Biochemist: The target is a PhnB-like domain-containing protein from Paracoccaceae, and the binder is an 86-residue minibinder.

Target sequence: MNFTPYLTFNNNCAEAMAFYANVFGGEVTAMQTFGKSALAVNLPAEMHDLVMHASLRIGDQVIMASDDPSGNYTPPRGIQVQTGLPDFTTAQRVFDALAMGGEVKMPFEATPVTSGFGMVRDRFGIPWMVNCDAPI

Starting binder: SKAKEFLKNALKLAEEIKEDEELKKVPGIIAYLFAKIVAKLFKDEPEELKEFINQLEEKEKEYENDPGIVDFLSYLIIFLKKFLSQ

Structure prediction before any mutation:
């Protein structure tokens, strides 16, 4: 049994997956656009670069994603992707990368209950919680 | 017809999904995305959308012994009927 996050993007899924691969040290293991699928001939040209399905591997974990082809994209609400990093320097670097062009909800900093915690919605619309997992 | 062309390529997509190690993990998600596109493109053509659904149902019966194909078609029919009723 496993849980696999499936993220939806507003025309920028390919860019987002490459960005997360760089930030987290992962690999994009699948990337299929509508334009390279059997559907291409039925679709207007502006839909061809939309990602139909993508898969990103980070260690033993997988994130899947696509672009929303409806034209009525809504950013995710009421959820967050939580990531725990092994030390403060690594967690700070990850938080800062996610925050670039995004919206910081809670600055990354140590507290009495964690060695580092912050919350940010990145420039692709994905909300993150970043924690430093090192013991206090 | 529009319905006939979409059916041809829906069947080709179903075969692509069946044979791809990554896509075959997510046939329902791909069917959902395709249904969203079809609902958008057939927005002003509800009778053509109904015809597409009917043709899919005929193919669903034809492919009943091929789970990889029929599962995708069944997902697609379910989602399209949902969008048509809205």
């Amino acid at each position: 049994m496993n849980f696999t996050p499936y993220l939806t993007f507003n025309n920028n899924c390919a860019e987002a997956m490459a960005f997360y691969a760089n930030v987290f040290g992962g690999e994009v293991t699948a990337m299929q656009t509508f334009g390279k699928s059997a559907l291409a001939v039925n679709l207007p040209a502006e839909m061809h670069d939309l990602v139909m399905h993508a898969s990103l591997r980070i260690g033993d974990q997988v994130i899947m994603a696509s672009d929303d082809p409806s034209g009525n994209y809504t950013p995710p609400r009421g959820i967050q992707v939580q990531t725990g990093l092994p030390d403060f320097t690594t967690a700070q670097r990850v938080f800062d990368a996610l925050a670039m062009g995004g919206e910081v909800k809670m600055p990354f900093e140590a507290t009495p209950v964690t060695s580092g915690f912050g919350m940010v919605r990145d420039r692709f619309g994905i909300p993150w919680m970043v924690n430093c997992d090192a013991p206090i | 017809s529009k319905a006939k062309e979409f059916l041809k390529n829906a069947l080709k997509l179903a075969e692509e999904i069946k044979e791809d190690e990554e896509l075959k993990k997510v046939p329902g998600i791909i069917a959902y995305l395709f249904a969203k596109i079809v609902a958008k493109l057939f927005k002003d053509e509800p009778e053509e959308l109904k015809e597409f659904i009917n043709q899919l149902e005929e193919k669903e019966k034809e492919y009943e012994n091929d789970p990889g194909i029929v599962d995708f078609l069944s997902y697609l029919i379910i989602f399209l009927k949902k969008f048509l009723s809205q």

What does the site look like?

Structural biologist: It combines target strands carrying Tyr6, Met52 and His53, a stretch from Phe34 to Met47, and a loop carrying Asp68, Pro69 and Ser70. The binder meets it with its first two helices and their connecting loop. Every structure and outcome here is a prediction, not a measurement.

Biochemist: What does K40R do in the binder's second helix?

Structural biologist: The calculation favors it, making it the incumbent, our best design so far. Lys40 only grazes the target, whereas Arg40 hydrogen-bonds to the backbone of target Pro69 and rests against Ser70. Arginine's longer reach probably helps.

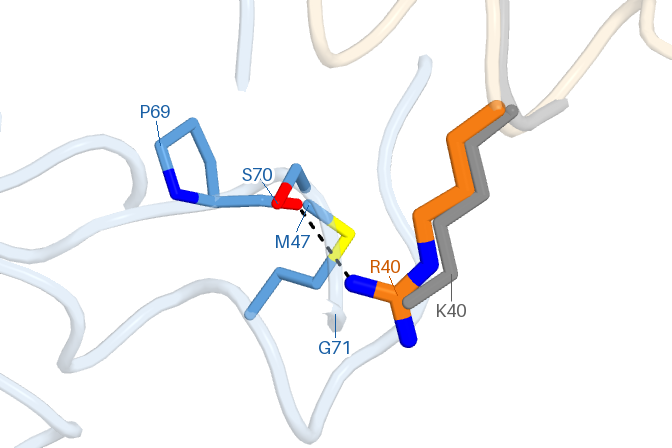
K40R beside target Pro69 and Ser70, with the old side chain gray, the new one orange and target residues blue. These views use one predicted model apiece and draw its polar contacts as dashes; the text follows the consensus of the predictions, so the two can differ.

Biochemist: And R40A at the same position?

Structural biologist: That is strongly disfavored. Alanine cannot reach the target loop, so the hydrogen bond and packing both disappear, suggesting that Arg40 is an anchor.

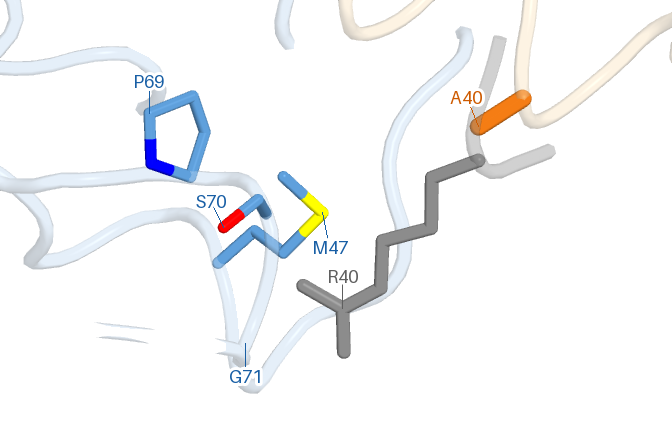
R40A near target Pro69 and Ser70.

Biochemist: How does L33N fare, earlier in that helix?

Structural biologist: The calculation is indifferent, so leucine stays. Leu33 packs against target Phe34 and Pro69. Asparagine gives up Phe34 but hydrogen-bonds to Ser66 and the Met52 backbone, apparently an even trade.

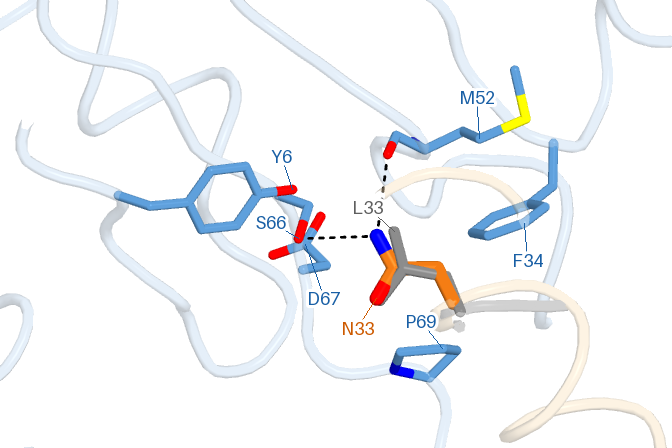
L33N among target Phe34, Met52, Ser66 and Pro69.

Biochemist: What about K36R, one turn along?

Structural biologist: It is disfavored. Both side chains form a salt bridge with target Asp68, but arginine exchanges lysine's packing on Pro69 and Ser70 for a hydrogen bond to Ser70. That packing may be worth more.

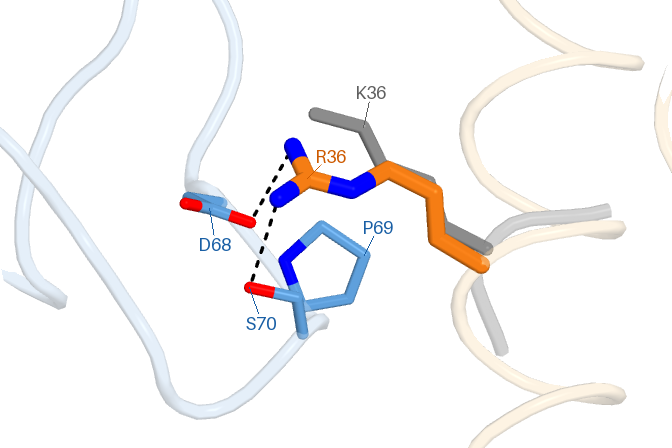
K36R beside target Asp68, Pro69 and Ser70.

Biochemist: Suppose the next step is N9Q+E22R+L41F.

Structural biologist: The calculation disfavors it heavily. In the first helix, Gln9 abandons target Asn42 for Leu39. Arg22, in the connecting loop, adds a hydrogen bond to the target's Thr29 backbone, and Phe41 extends its packing from target Pro44 to Leu43 and Met47. The added contacts don't explain the drop, and no replacement can be singled out.

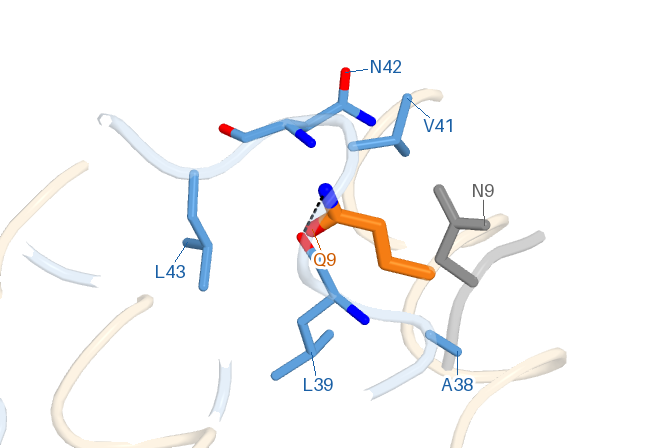
N9Q near target Leu39 and Asn42.

Biochemist: And F6W+N9S+L84H?

Structural biologist: This set is favored and becomes the incumbent. Trp6 lies against target Asn42, as Phe6 does. Ser9 keeps asparagine's hydrogen bond to Asn42, adds one to the target's Ala38 backbone and touches Leu39. Position 84, in the fourth helix, has no lasting target contact either way. Serine looks useful, but this step cannot divide the credit.

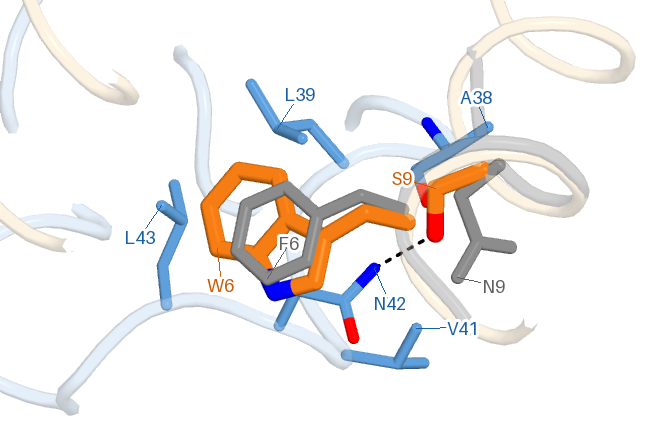
N9S and F6W beside target Ala38, Leu39 and Asn42.

Biochemist: What happens with S9L?

Structural biologist: Leucine is disfavored. It packs against target Val41 and Asn42, but its hydrocarbon side chain cannot replace serine's hydrogen bonds, which is the likely cost.

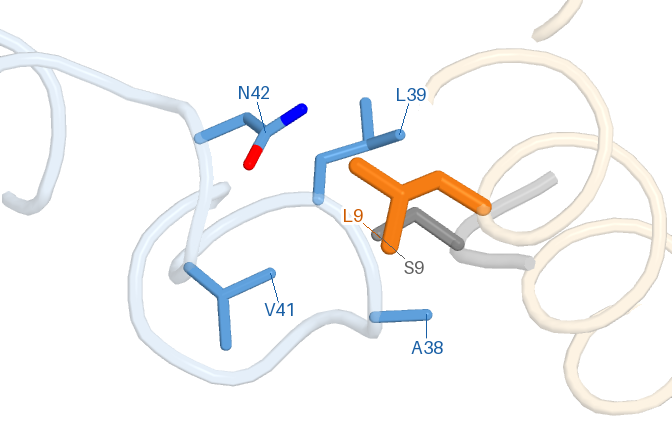
S9L near target Ala38, Val41 and Asn42.

Biochemist: And S9K?

Structural biologist: The calculation disfavors lysine too. It hydrogen-bonds to the target backbone at Leu39 and Val41 instead of linking Ala38 and Asn42, and binder Trp6 loses its contact with Asn42. Hydrogen bonding alone seems insufficient without the right reach.

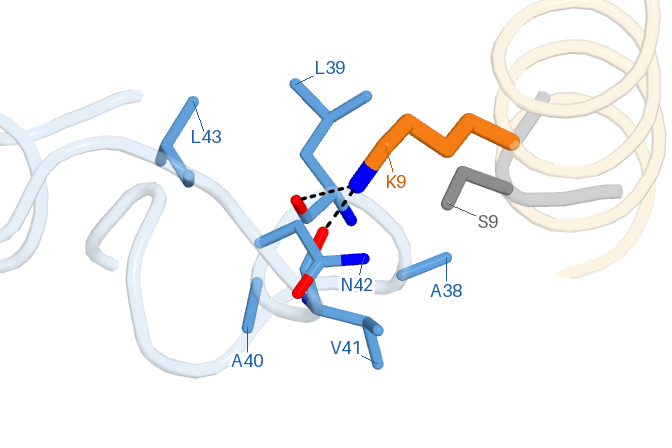
S9K along the target stretch from Ala38 to Leu43.

Biochemist: What comes of E22I+R40Q+L41R?

Structural biologist: It is disfavored by a wide margin. Ile22 touches target Ala30 just as glutamate does, Arg41 shifts from target Met47 to Pro44, and Gln40 loses hold of the target. Given R40A, I suspect position 40, though the others may contribute.

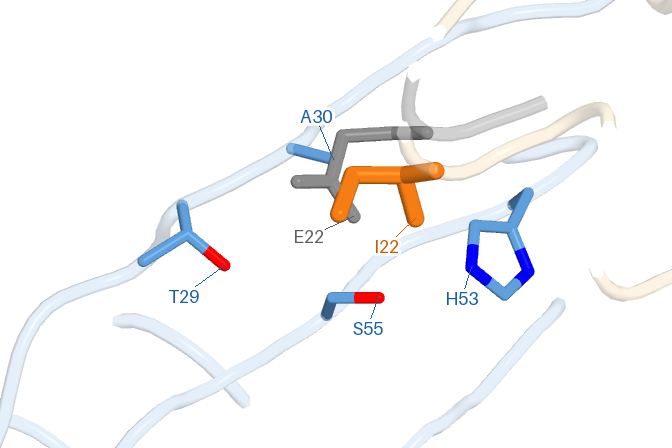
E22I beside target Thr29 and Ala30.

Biochemist: And L13F+E22D+R40K?

Structural biologist: That combination is disfavored. In the first helix, Phe13 adds target Ser37 and Leu39 to its Met52 contact, while Asp22 stays on Ala30. Lys40 touches target Met47 and Ser70 but lacks the Pro69 hydrogen bond. Undoing K40R could account for the result, so phenylalanine's own effect is unclear.

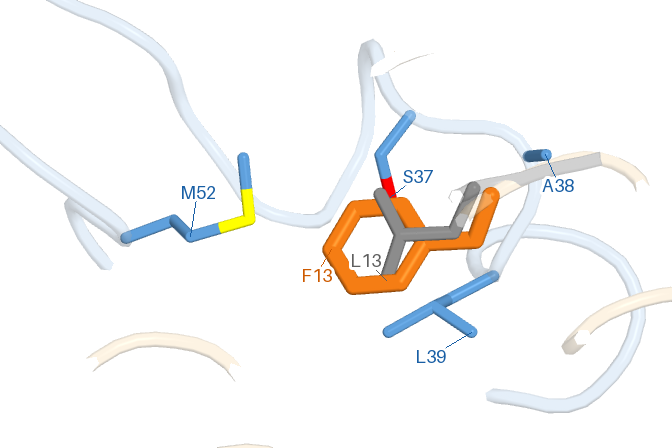
L13F among target Ser37, Leu39 and Met52.

Biochemist: Does E5N matter, near the start of the first helix?

Structural biologist: It is neither favored nor disfavored, so Glu5 remains. The hydrogen bond to target Asn42 uses the binder's backbone, which either residue supplies.

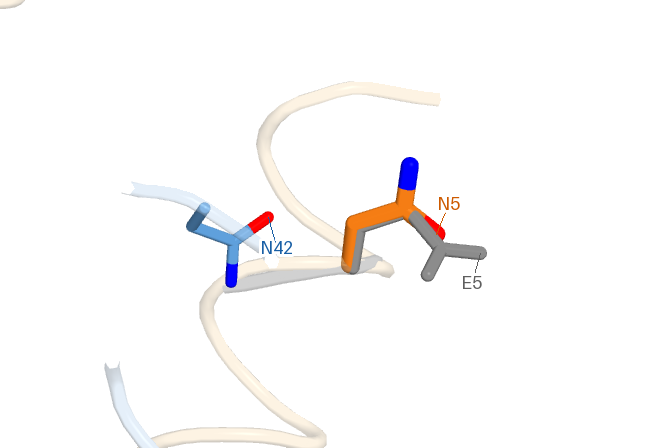
E5N beside target Asn42.

Biochemist: What about I37L in the second helix?

Structural biologist: The calculation sees little difference, and isoleucine stays. Leucine keeps the contacts with target Phe34, Leu43 and Pro69, though not Met47. This hydrophobic patch seems to accept either shape.

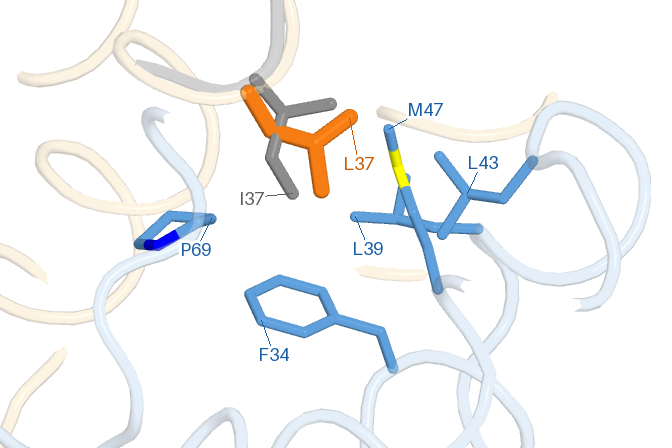
I37L among target Phe34, Leu43, Met47 and Pro69.

Biochemist: Where does E5S+W6L+I30W land?

Structural biologist: It is sharply disfavored. Ser5 and Leu6 still contact target Asn42, while Trp30, in the second helix, adds His53 to its Met52 contact. However, binder Glu16, Glu22 and Leu23 lose packing on target Ala38, Ala30 and Met52, respectively. The bulky ring may displace them, but it isn't tested alone.

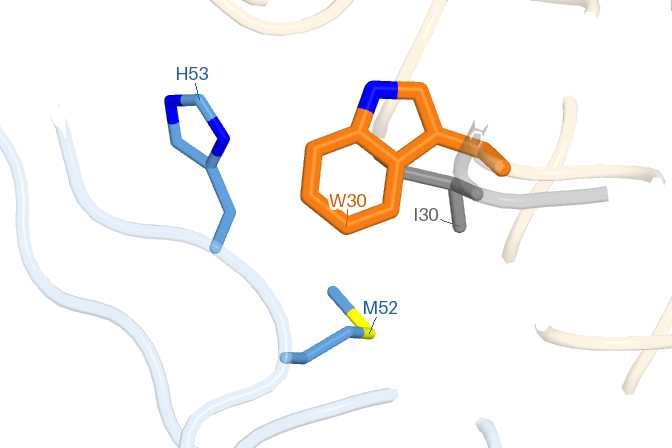
I30W against target Met52 and His53.

Biochemist: And F34T, in the binder's second helix?

Structural biologist: Threonine is favored by the calculation and joins the incumbent. Both residues touch target Leu39, so the local contact doesn't explain the gain. Elsewhere, binder Trp6 gains target Leu43 and binder Leu41 regains Pro44. Perhaps the smaller side chain lets the helices settle closer.

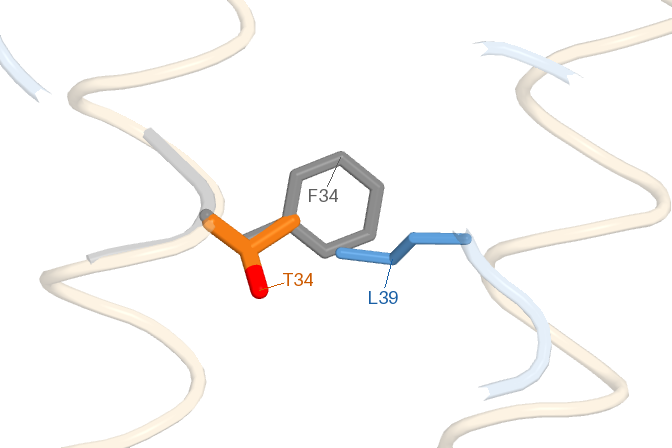
F34T beside target Leu39.

Biochemist: How about V26T+I29V+R40E?

Structural biologist: The calculation disfavors the trio. Thr26, in the connecting loop, keeps target Met64 but loses His53, and Val29 still meets target Tyr6. Glu40 makes no lasting contact and cannot donate arginine's hydrogen bond. Either loss could be responsible.

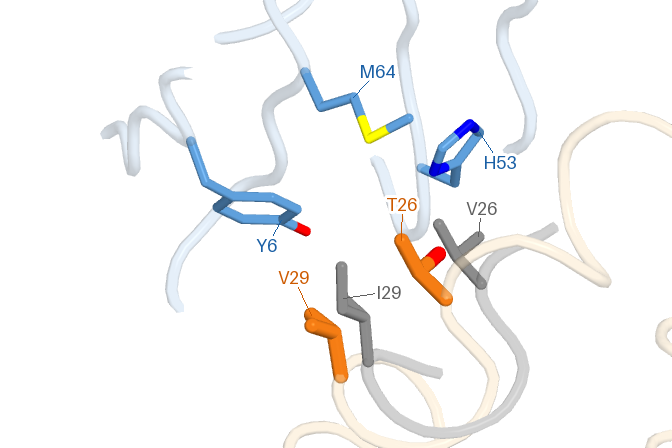
V26T and I29V near target Tyr6, His53 and Met64.

Biochemist: What does L23E do in that loop?

Structural biologist: It is disfavored. Leu23 nestles against target Gln32, Met52 and His53. Glutamate moves to Ala30, with a hydrogen bond from its own backbone to His53, and neighboring contacts rearrange. A charge probably suits this partly hydrophobic spot poorly.

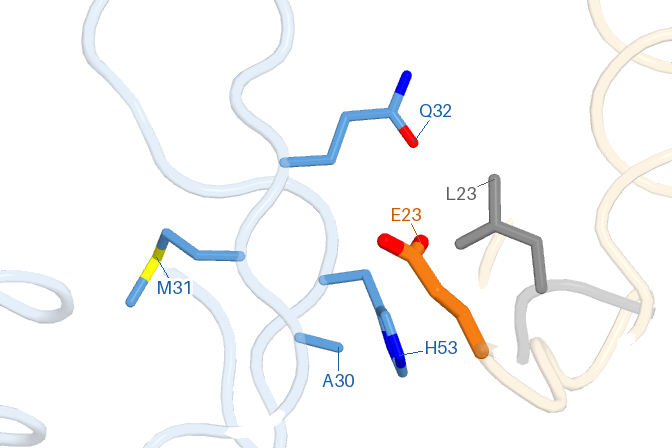
L23E near target Ala30, Gln32 and His53, with the old binder laid onto the new pose.

Biochemist: What if S9N restores the starting residue?

Structural biologist: The reversal is disfavored. Asparagine holds target Asn42 but loses the Ala38 hydrogen bond and the Leu39 contact. This isolates a contribution from serine in the incumbent, probably because a short hydroxyl side chain fits between those partners.

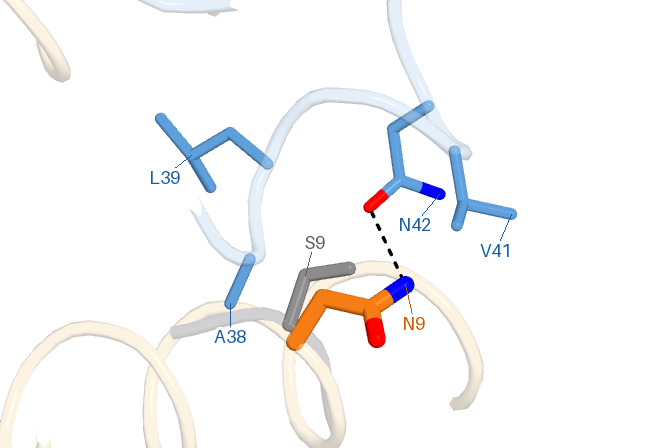
S9N beside target Ala38, Leu39 and Asn42.

Biochemist: And E5D?

Structural biologist: The calculation has no real preference, so the incumbent stands. As with E5N, the binder's backbone still hydrogen-bonds to target Asn42.

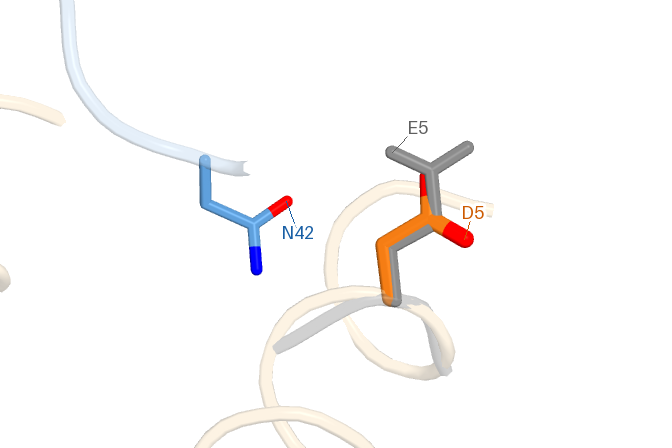
E5D beside target Asn42.

Biochemist: What about E15K+G28S+L33N?

Structural biologist: The result is about level, and none is kept. Positions 15 and 28, in the first and second helices, make no persistent target contact before or after. Asn33 trades packing on target Phe34 and Pro69 for hydrogen bonds to Tyr6, Ser66 and the Met52 backbone, much as it does alone.

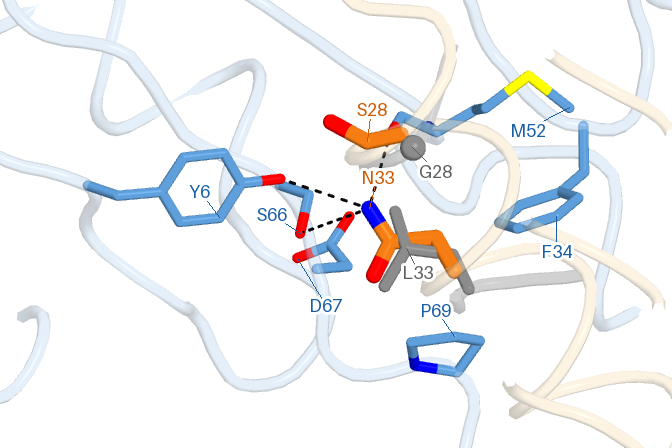
L33N and G28S, with target Tyr6, Phe34, Met52, Ser66 and Pro69.

Biochemist: Which design comes out best overall?

Structural biologist: The one carrying F6W+N9S+F34T+K40R+L84H. The calculation favors it strongly over the start and models its interface confidently.

Final binder: SKAKEWLKSALKLAEEIKEDEELKKVPGIIAYLTAKIVARLFKDEPEELKEFINQLEEKEKEYENDPGIVDFLSYLIIFLKKFHSQ

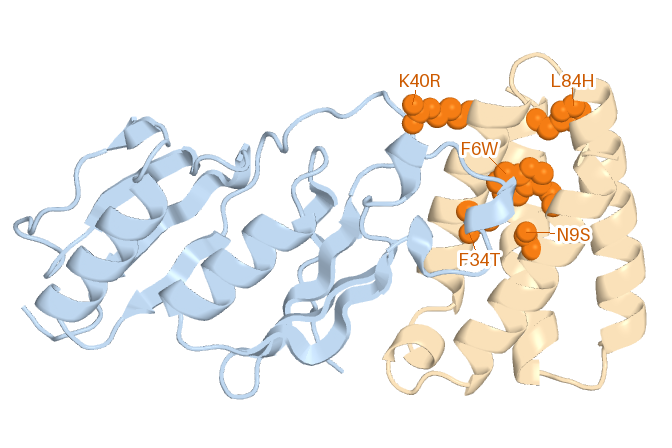
The final complex, with the target pale blue, the binder pale orange and side chains that differ from the start as orange spheres.

Biochemist: So what does this target want from a binder?

Structural biologist: The predictions favor two polar anchors: arginine at binder position 40, reaching the target's Pro69 backbone, and serine at 9, linking target Ala38 and Asn42. They also prefer threonine to phenylalanine at 34, lysine to arginine at 36, and leucine to glutamate at 23.

The modelled hydrophobic contact comes from binder Trp6, Leu13, Leu23, Val26, Ile29, Ile30, Leu33 and Ile37, spread over target Tyr6, Phe34, Leu39, Met52, Met64 and Pro69. Trp6 and His84 arrive together with Ser9, so their own value is unresolved. There is latitude for asparagine or aspartate at binder position 5, asparagine at 33 and leucine at 37.

The predictions argue against larger side chains at 9, a negative charge at 23 and giving up arginine at 40. Extra bulk at 13, 30 or 41 appears only in disfavored combinations, so it calls for caution, even where it adds contacts.